# Tuning a minibinder's loop and helices against a Lactobacillaceae protein

The starting design is a 93-residue minibinder that meets its target through a long loop, supported by helices 1 and 4. The target is a Lactobacillaceae protein annotated as "twin-arginine translocation pathway signal", and the sequence used may be a single domain of it. Every structure and effect described here is predicted, and none comes from a measurement.

Target sequence: MADEQNALVLYFSWSGNTKRAAQQVQRLSGADIEEIQPVVPYSSDYQAAGKRAEGEKDQAIHPEIRPLTSDLTAYDVIYVGFPTWWYQPPMIIHSLFEQNDFKGKRIIPFVTSASSSVTDSVPVLQQLATAAGAELEQGFTANKPRIIEKYFK

Starting binder sequence: SGKEKIAWIRRQVEKDDGLRVGGLDDIEYDPESAAIEAEVKSMGVASMTREELIKFINATLDQAERGEISAERARKTIQFALRFWREAQEAAQ

Structure prediction before any mutation:
Amino acid sequence: MADEQNALVLYFSWSGNTKRAAQQVQRLSGADIEEIQPVVPYSSDYQAAGKRAEGEKDQAIHPEIRPLTSDLTAYDVIYVGFPTWWYQPPMIIHSLFEQNDFKGKRIIPFVTSASSSVTDSVPVLQQLATAAGAELEQGFTANKPRIIEKYFK
Amino acid sequence: SGKEKIAWIRRQVEKDDGLRVGGLDDIEYDPESAAIEAEVKSMGVASMTREELIKFINATLDQAERGEISAERARKTIQFALRFWREAQEAAQ
Repeated sequence: MADEQNALVLYFSWSGNTKRAAQQVQRLSGADIEEIQPVVPYSSDYQAAGKRAEGEKDQAIHPEIRPLTSDLTAYDVIYVGFPTWWYQPPMIIHSLFEQNDFKGKRIIPFVTSASSSVTDSVPVLQQLATAAGAELEQGFTANKPRIIEKYFK
Repeated sequence: SGKEKIAWIRRQVEKDDGLRVGGLDDIEYDPESAAIEAEVKSMGVASMTREELIKFINATLDQAERGEISAERARKTIQFALRFWREAQEAAQ
């Protein structure tokens, strides 16, 4: 009768687009929610943030994130939200999986994009989930409220 | 500067795909972006051929280089145009 799985939404947002999507996912799923915070914030300037992200990608730099306040042992399902940067997850998402224990978790990605989809991020996410001992589930492109609603119906 | 931002955007157009802009495929969630989205939607980009879309993208960048629109507006226009066009291509498949 009742769903007893506990869920957490973890998201990184630069432009605010992913934050909007994450808040809707939280409302529809009943999950708890926490923003992933880089120790060194990205500039609000597009070109500056873009150049930093390019350097992180090209040099395989995984920027440090602040410790999560959520206790991951309390959750079975983790929604992981982020924008598409350079046709993949922002490199900070590598840091998320490296700095925390996701073993045994079900990972549901939701990705925001201007012109692409969650499929661009799947190869990297599958590598991260496999290395963590987690199960990557089919995610969704969270660009529109109707798409998010459809996923939860 | 605006000219440097335009040059950077122009370099990010993916030649292999011919229809992708590298960098942050991420648009600010604000009223200006919403207005640009509505304007681009009204231009009928979804019905363009690939060649027409490439010409539209280059024309948008040329406008920014001439100072007729900001680099930021040009970037958002291109990103929304690519979204609408790709959505239409996927719907046709």

At the centre of the loop, binder Leu24 nestles among target Trp14, Tyr46, Ala49, Gly50 and Trp85. Binder Asp25 hydrogen-bonds to target Thr84 and the stretch from Ala114 to Ser116, while binder Asp26 bonds to target Ser15 and Trp85. From helix 1, binder Trp8 lies against target Trp86 and the helix carrying Tyr46. From helix 4, binder Arg75 rests on target Tyr46, and binder Arg83 and Arg86 reach the target backbone from Ser113 to Ser115.

Mutations are always in the binder. Each variant is built on the running best, initially the starting design, and compared with it.

## 1. Leucine 24 to tyrosine, arginine 86 to leucine, glutamate 87 to tyrosine

Leu24 occupies the target's aromatic pocket, Arg86 bonds to the backbone of target Ser115, and Glu87 has no lasting contact. Predicted affinity falls steeply, and the variant is dropped. No reliable binding arrangement emerges. Tyrosine may be too bulky and polar for the pocket, although the other mutations could share the blame.

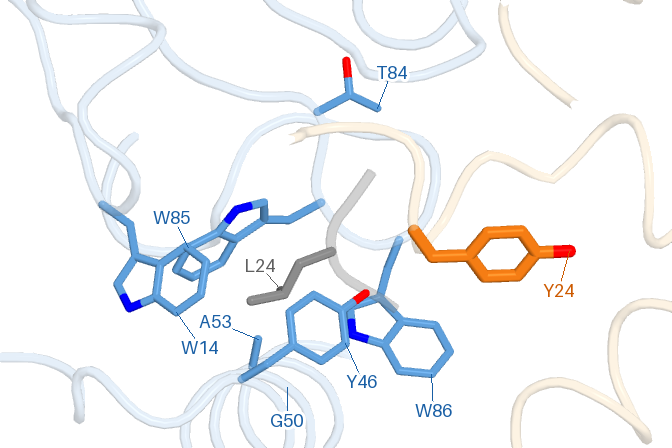
Leucine 24 to tyrosine, overlaid on the earlier pose, with the old side chain gray, the new one orange, and target residues including Trp14, Tyr46 and Trp85 blue. These views use one predicted model apiece and draw its polar contacts as dashes; the text goes by what most predictions agree on, which may be fewer bonds.

## 2. Aspartate 25 to glycine, glutamate 28 to lysine

Asp25 bonds to both backbone and side chains at target Ser115 and Ser116, and Glu28 leans on target Ser15. The pair is far inferior by the score and is not kept. The binder's position becomes uncertain, plausibly because glycine removes the carboxylate and loosens the loop.

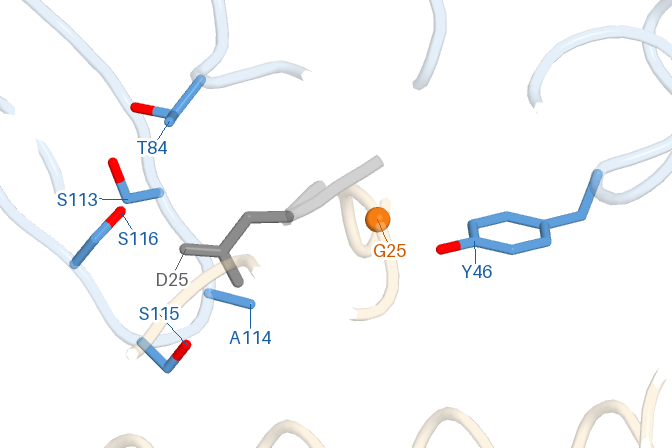
Aspartate 25 to glycine, overlaid on the earlier pose beside target Thr84 and Ser113 to Ser116.

## 3. Aspartate 25 to asparagine, arginine 83 to valine

Asp25 and Arg83 both grip the target's serine-rich loop, the arginine through the backbone of Ser113 and Ala114. These mutations are predicted to impair binding and are set aside.

Asn25 keeps its main-chain bonds but loses those to target Ser115 and the Ser116 backbone. Val83 touches the loop without hydrogen bonding. A new salt bridge from binder Lys15 to target Glu54 apparently cannot make up for the thinner polar network.

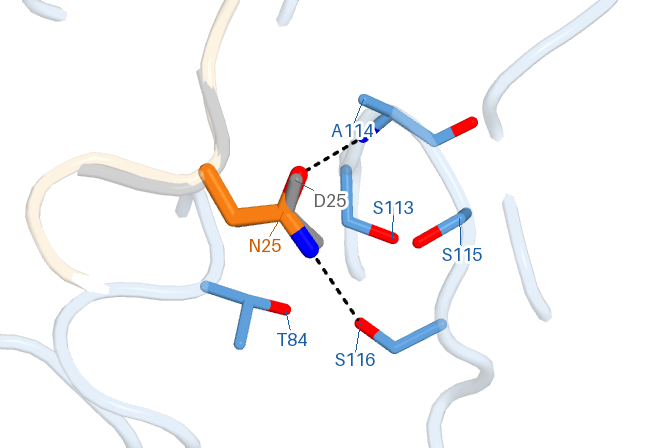
Aspartate 25 to asparagine, with target Thr84, Ala114, Ser115 and Ser116.

## 4. Valine 21 to phenylalanine, arginine 75 to phenylalanine, leucine 82 to methionine

Val21 and Leu82 only graze target Tyr87 and Ser115, respectively, while Arg75 lies against target Tyr46. By the score this variant is greatly inferior, so the starting design stands. With no dependable model of the complex, contacts cannot show which mutation is responsible.

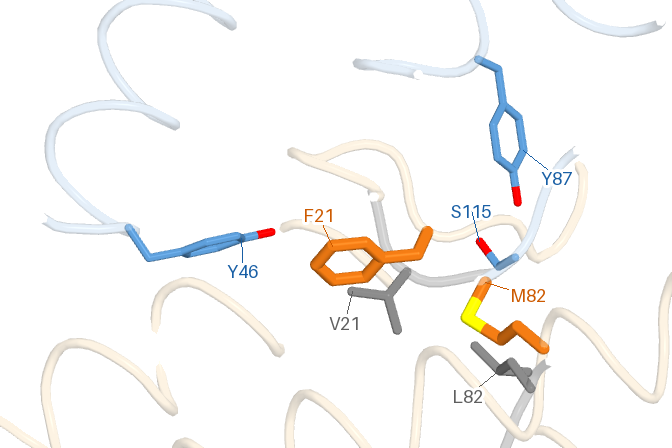
Valine 21 to phenylalanine and leucine 82 to methionine, with target Tyr46, Tyr87 and Ser115.

## 5. Arginine 20 to aspartate, arginine 75 to methionine, arginine 83 to methionine

Binder Arg20 touches target Tyr87 and forms a salt bridge with target Asp120. Arg75 meets target Tyr46, and Arg83 bonds to the serine-rich loop. Replacing all three is predicted to impair binding severely, and the variant is discarded. It finds no settled placement. Possible causes are repulsion from target Asp120 and methionine's inability to supply the hydrogen bonds of Arg83.

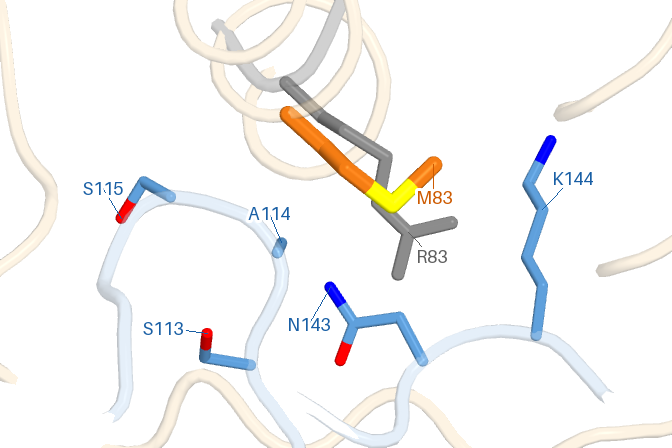
Arginine 83 to methionine, near target Ser113, Ala114, Ser115 and Lys144.

## 6. Tyrosine 29 to glutamine, arginine 75 to methionine

Tyr29 lies against the target's own Arg20, and Arg75 against target Tyr46. Predicted affinity falls, leaving the running best unchanged. Both new side chains keep these partners, though binder Arg83 loses its bond to target Ala114. Touching the same neighbour may not be enough when the chemistry differs.

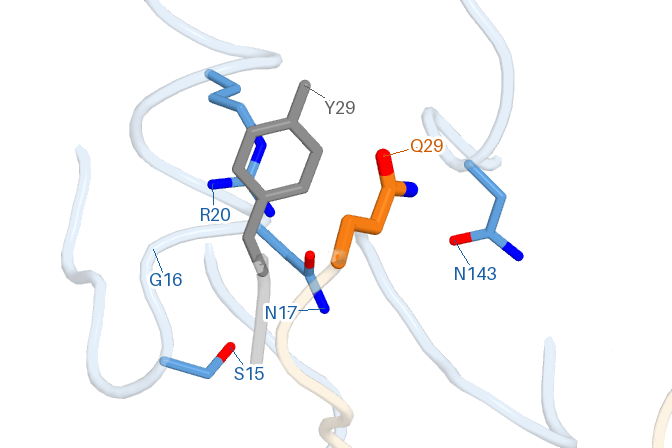
Tyrosine 29 to glutamine, beside target Ser15, Asn17 and Arg20.

## 7. Aspartate 25 to tyrosine, isoleucine 27 to threonine

Asp25 is bonded into the serine-rich loop, and Ile27 covers target Ala114. The variant is far inferior by the score and goes no further. Its contacts cannot be assigned with confidence, but a large ring probably fits poorly where a small carboxylate sat.

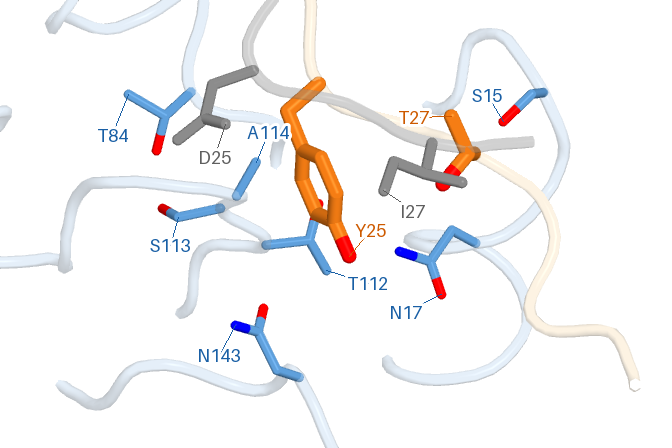
Aspartate 25 to tyrosine and isoleucine 27 to threonine, with target Asn17, Thr84, Ser113 and Ala114.

## 8. Glycine 23 to glutamine, tyrosine 29 to arginine

Gly23 pairs backbone to backbone with target Trp86, and Tyr29 contacts target Arg20. Together the mutations are predicted to impair binding, so neither is retained.

Gln23 preserves the backbone bond and adds packing against target Trp86. Arg29 touches target Asn17 and Arg20, bringing like charges close together. That repulsion may contribute, as may the loss of the bond from binder Asp26 to target Trp85.

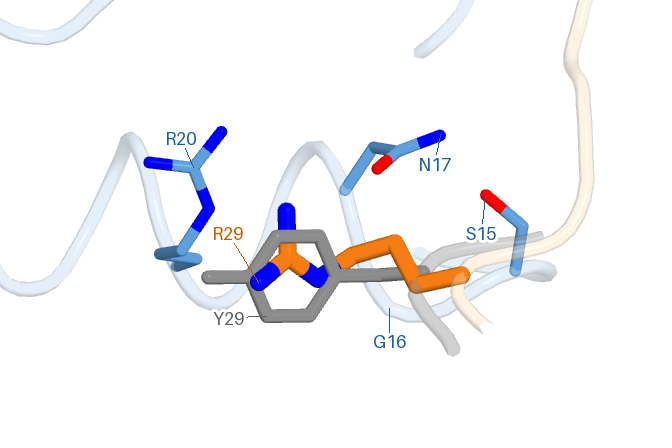
Tyrosine 29 to arginine, with target Ser15, Asn17 and Arg20.

## 9. Arginine 75 to methionine

Here Arg75, which rests on target Tyr46, changes alone. The result is inferior by the score, and arginine stays. Met75 still touches the ring, so the contacts alone do not explain the loss. Arginine's flat, charged guanidinium group may offer a cation–π interaction that methionine lacks. This mutation could also account for some of the loss in variant 6.

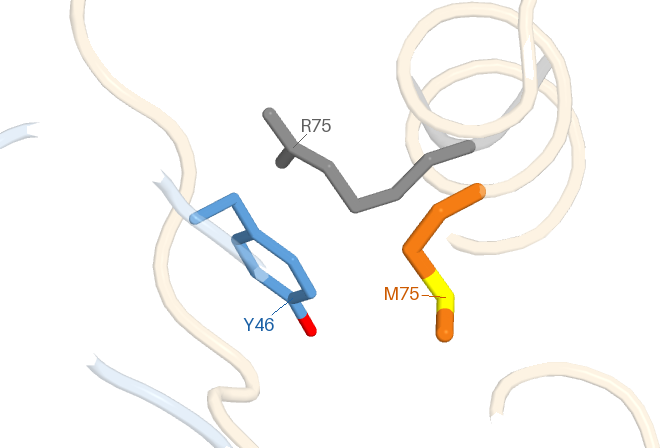
Arginine 75 to methionine, next to target Tyr46.

## 10. Arginine 20 to methionine, arginine 75 to tryptophan, arginine 86 to leucine

Binder Arg20 engages target Tyr87 and Asp120, while Arg75 and Arg86 meet target Tyr46 and Ser115. Predicted affinity falls sharply, and the running best holds. No trustworthy pose results. Hydrophobic replacements may suit these partly polar surroundings poorly, but their separate effects are unknown.

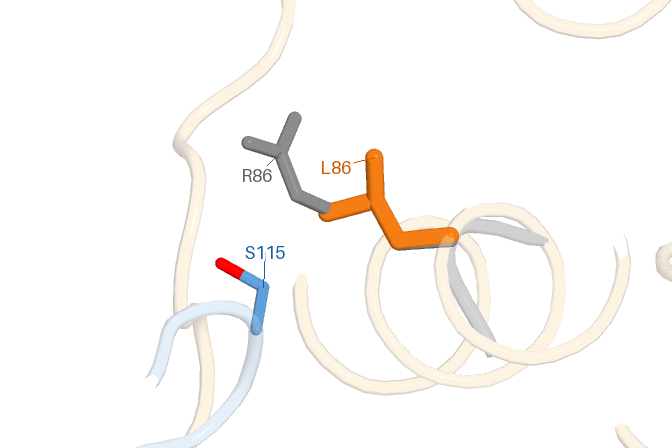
Arginine 86 to leucine, overlaid on the earlier pose beside target Ser115.

## 11. Glutamate 14 to phenylalanine, leucine 24 to arginine, arginine 75 to lysine

Glu14 touches target Tyr87, Leu24 fills the aromatic pocket, and Arg75 contacts target Tyr46. This combination is predicted to impair binding greatly and is rejected. The binder cannot be placed reliably. Burying a charge in the leucine's nonpolar pocket is a likely cost, though it is not tested alone.

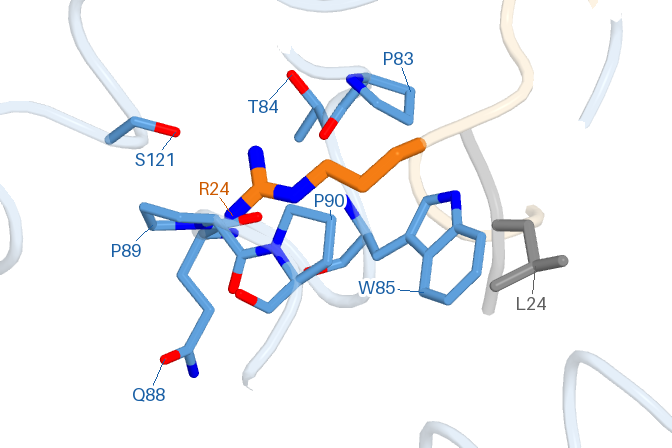
Leucine 24 to arginine, overlaid on the earlier pose near target Pro83, Thr84, Trp85 and Gln88.

## 12. Lysine 5 to glutamate, arginine 20 to lysine, aspartate 26 to glutamate

Binder Lys5 and Arg20 form salt bridges with target Asp45 and Asp120, respectively. Asp26 lies against target Trp14 and Pro83 and bonds to Ser15 and Trp85. Predicted affinity rises, and all three mutations enter the running best.

Glu26 keeps those contacts and adds packing against target Ser15 and Trp85, while binder Arg86 gains a bond to the target Ser115 side chain. Lys20 still touches target Tyr87, but both salt bridges disappear, as do bonds from binder Gly22 to target Tyr87 and binder Asp25 to target Ala114. Glutamate's extra methylene may fill its site better, although no mutation can be credited individually.

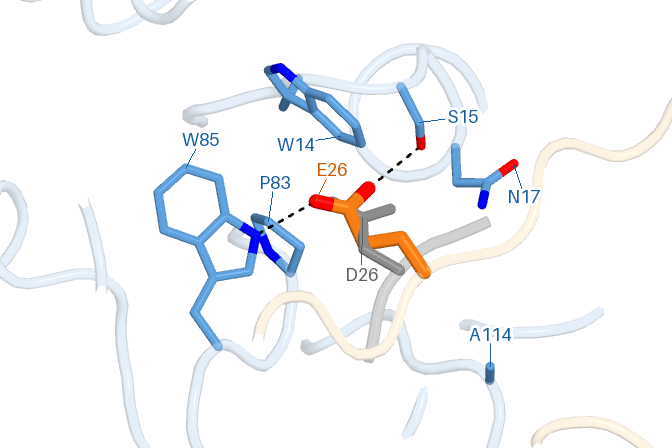
Aspartate 26 to glutamate, among target Trp14, Ser15, Pro83 and Trp85.

## 13. Glycine 22 to proline

Gly22 now only brushes target Tyr46, Trp86 and Tyr87. The proline variant is far inferior by the score, so glycine remains. No well-defined complex is predicted. Proline restricts backbone angles and lacks an amide hydrogen, so it probably distorts the loop leading into Leu24. A residue can matter even when it makes little contact.

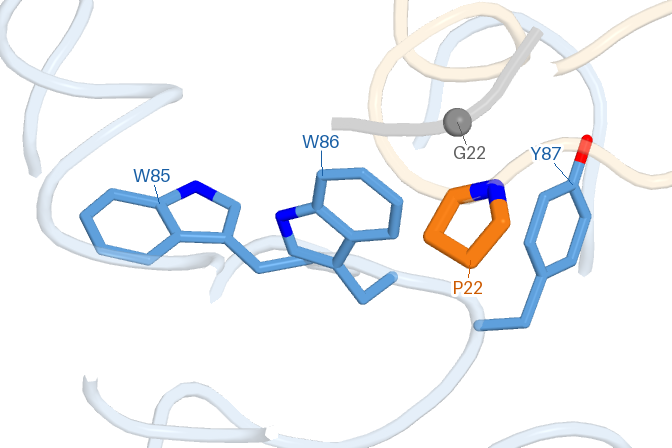
Glycine 22 to proline, overlaid on the earlier pose by target Trp85, Trp86 and Tyr87.

## 14. Glutamate 26 to serine, leucine 82 to valine

Glu26 bridges target Ser15 and Trp85, while Leu82 skims target Ser115. Predicted affinity falls, and neither mutation is carried forward. Val82 sits against target Ser115, but Ser26 makes only glancing contacts, and binder Arg86 loses its bond to that target serine's side chain. Ser26 seems too short to reach glutamate's partners.

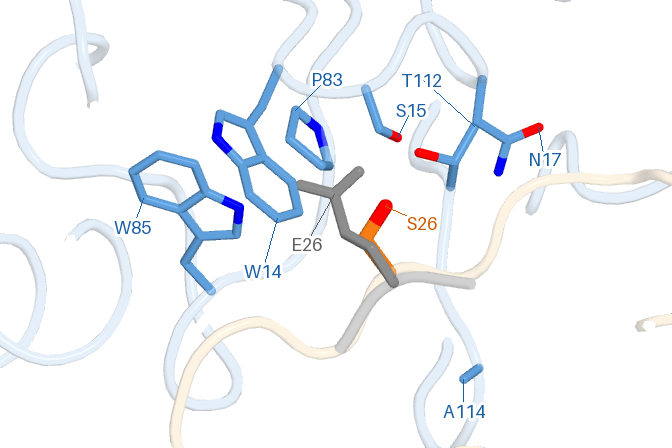
Glutamate 26 to serine, with target Trp14, Ser15, Pro83 and Trp85.

## 15. Arginine 86 to lysine

Arg86 bonds to both the backbone and the side chain of target Ser115. The lysine variant is superior by the score and becomes the running best.

Lys86 keeps only the backbone bond. Elsewhere, binder Gly22 regains its bond to target Tyr87, binder Glu5 settles against target Tyr46, and binder Gln12 shifts from target Trp86 to Tyr87. The gain belongs to this mutation, yet its local contacts do not explain it. The slimmer side chain may let the whole binder seat more favorably.

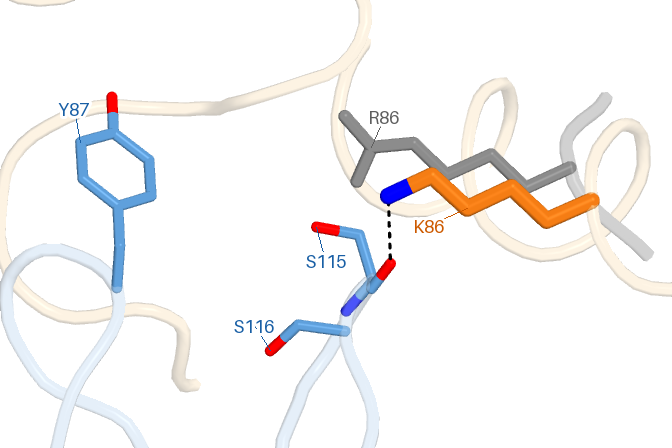
Arginine 86 to lysine, near target Tyr87, Ser115 and Ser116.

## 16. Glutamine 12 to phenylalanine, glycine 23 to leucine, aspartate 25 to histidine

Gln12 bonds to target Tyr87, Gly23 to target Trp86, and Asp25 to target Thr84 and the serine-rich loop. The mutations are predicted to impair binding heavily and are abandoned. Phe12 touches target Trp86, Leu23 target Tyr46, and His25 target Ser113 and Ala114, but none keeps its predecessor's hydrogen bonds. Bulk appears to be a poor substitute for those bonds.

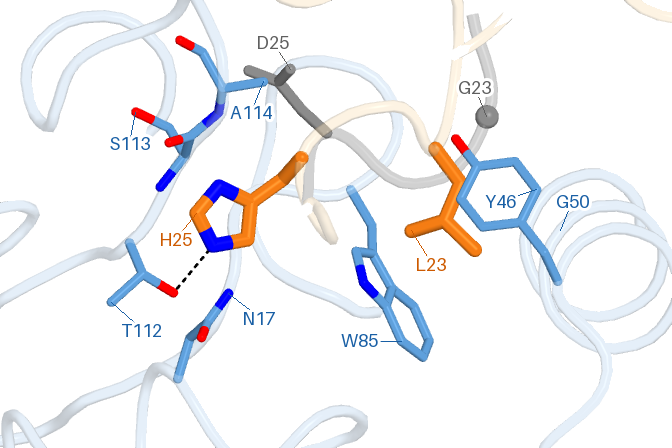
Aspartate 25 to histidine and glycine 23 to leucine, with target Tyr46, Trp85, Ser113 and Ala114.

## 17. Glutamate 5 to lysine, tyrosine 29 to proline

Glu5 rests on target Tyr46, and Tyr29 by now scarcely reaches target Asn17 and Arg20. The pair is predicted to improve binding, and the running best takes both.

The restored Lys5 lies against target Gln47, and Pro29 against target Ser15. Binder Gln12 now bonds to target Glu54 and Trp86, and binder Leu24 also reaches that tryptophan. Proline may steady this part of the loop, but its effect cannot be separated from the lysine's.

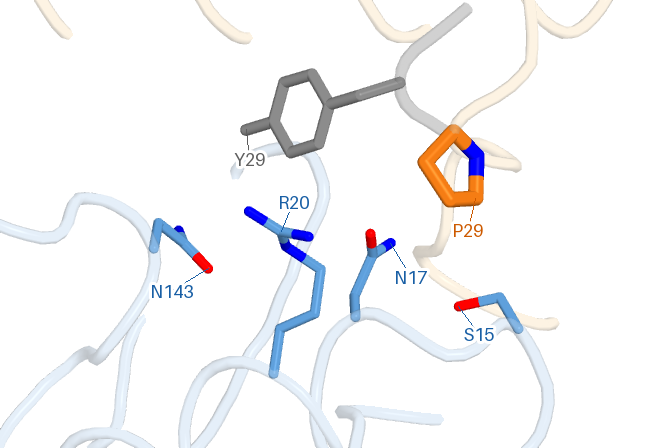
Tyrosine 29 to proline, beside target Ser15, Asn17 and Arg20.

## 18. Glutamine 12 to methionine, arginine 75 to serine

Gln12 bonds to target Glu54 and Trp86, and Arg75 covers target Tyr46. Predicted affinity falls a long way, so the running best is unchanged. Neither new residue holds a lasting contact, and binder Trp8 slips off target Gln47 and Gly50. The loop has probably lost support from both helices.

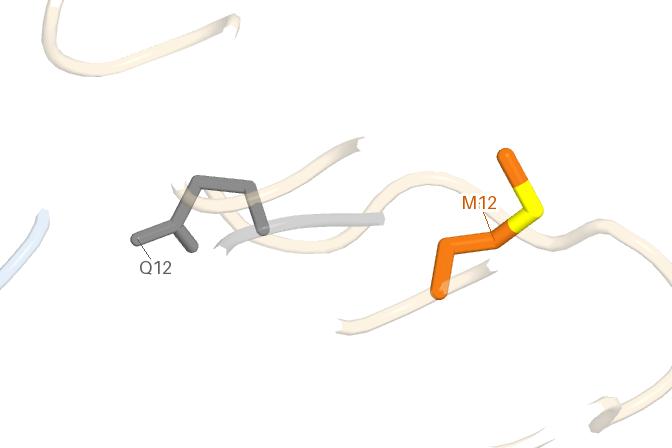
Glutamine 12 to methionine, with the old binder overlaid on the new pose and no target residue near enough to draw.

## The best design and what the target asks for

Variant 17 is the best overall, far superior to the start by the score and with a confidently predicted interface. It carries arginine 20 to lysine, aspartate 26 to glutamate, tyrosine 29 to proline and arginine 86 to lysine, while position 5 has returned to lysine.

Final binder sequence: SGKEKIAWIRRQVEKDDGLKVGGLDEIEPDPESAAIEAEVKSMGVASMTREELIKFINATLDQAERGEISAERARKTIQFALRFWKEAQEAAQ

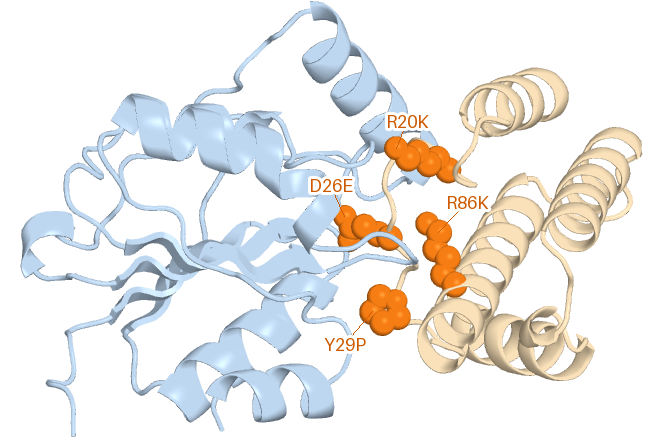
The final complex, with the target pale blue, the binder pale orange, and side chains that differ from the start as orange spheres.

The predictions favor a binder whose loop carries the interface. That means leucine at 24 for the aromatic pocket, aspartate at 25 for the serine-rich loop, and an acid at 26, glutamate in the best design, to reach target Ser15 and Trp85. Glycines at 22 and 23 appear to suit the approach to this core, and proline is accommodated at 29.

Around the loop, the favored design keeps binder Trp8 against the target helix, Gln12 bonded to target Glu54 and Trp86, Arg75 on target Tyr46, and Arg83 on the serine-rich loop. Lysine is preferred to arginine at 86 and is acceptable at 20.

The clearest things to avoid are proline at 22 and methionine at 75, each tested alone. Combined mutations also argue against tyrosine or arginine at 24, replacing Asp25, shortening residue 26 to serine, placing a positive charge beside target Arg20, and trading hydrogen-bonding side chains for hydrophobic ones.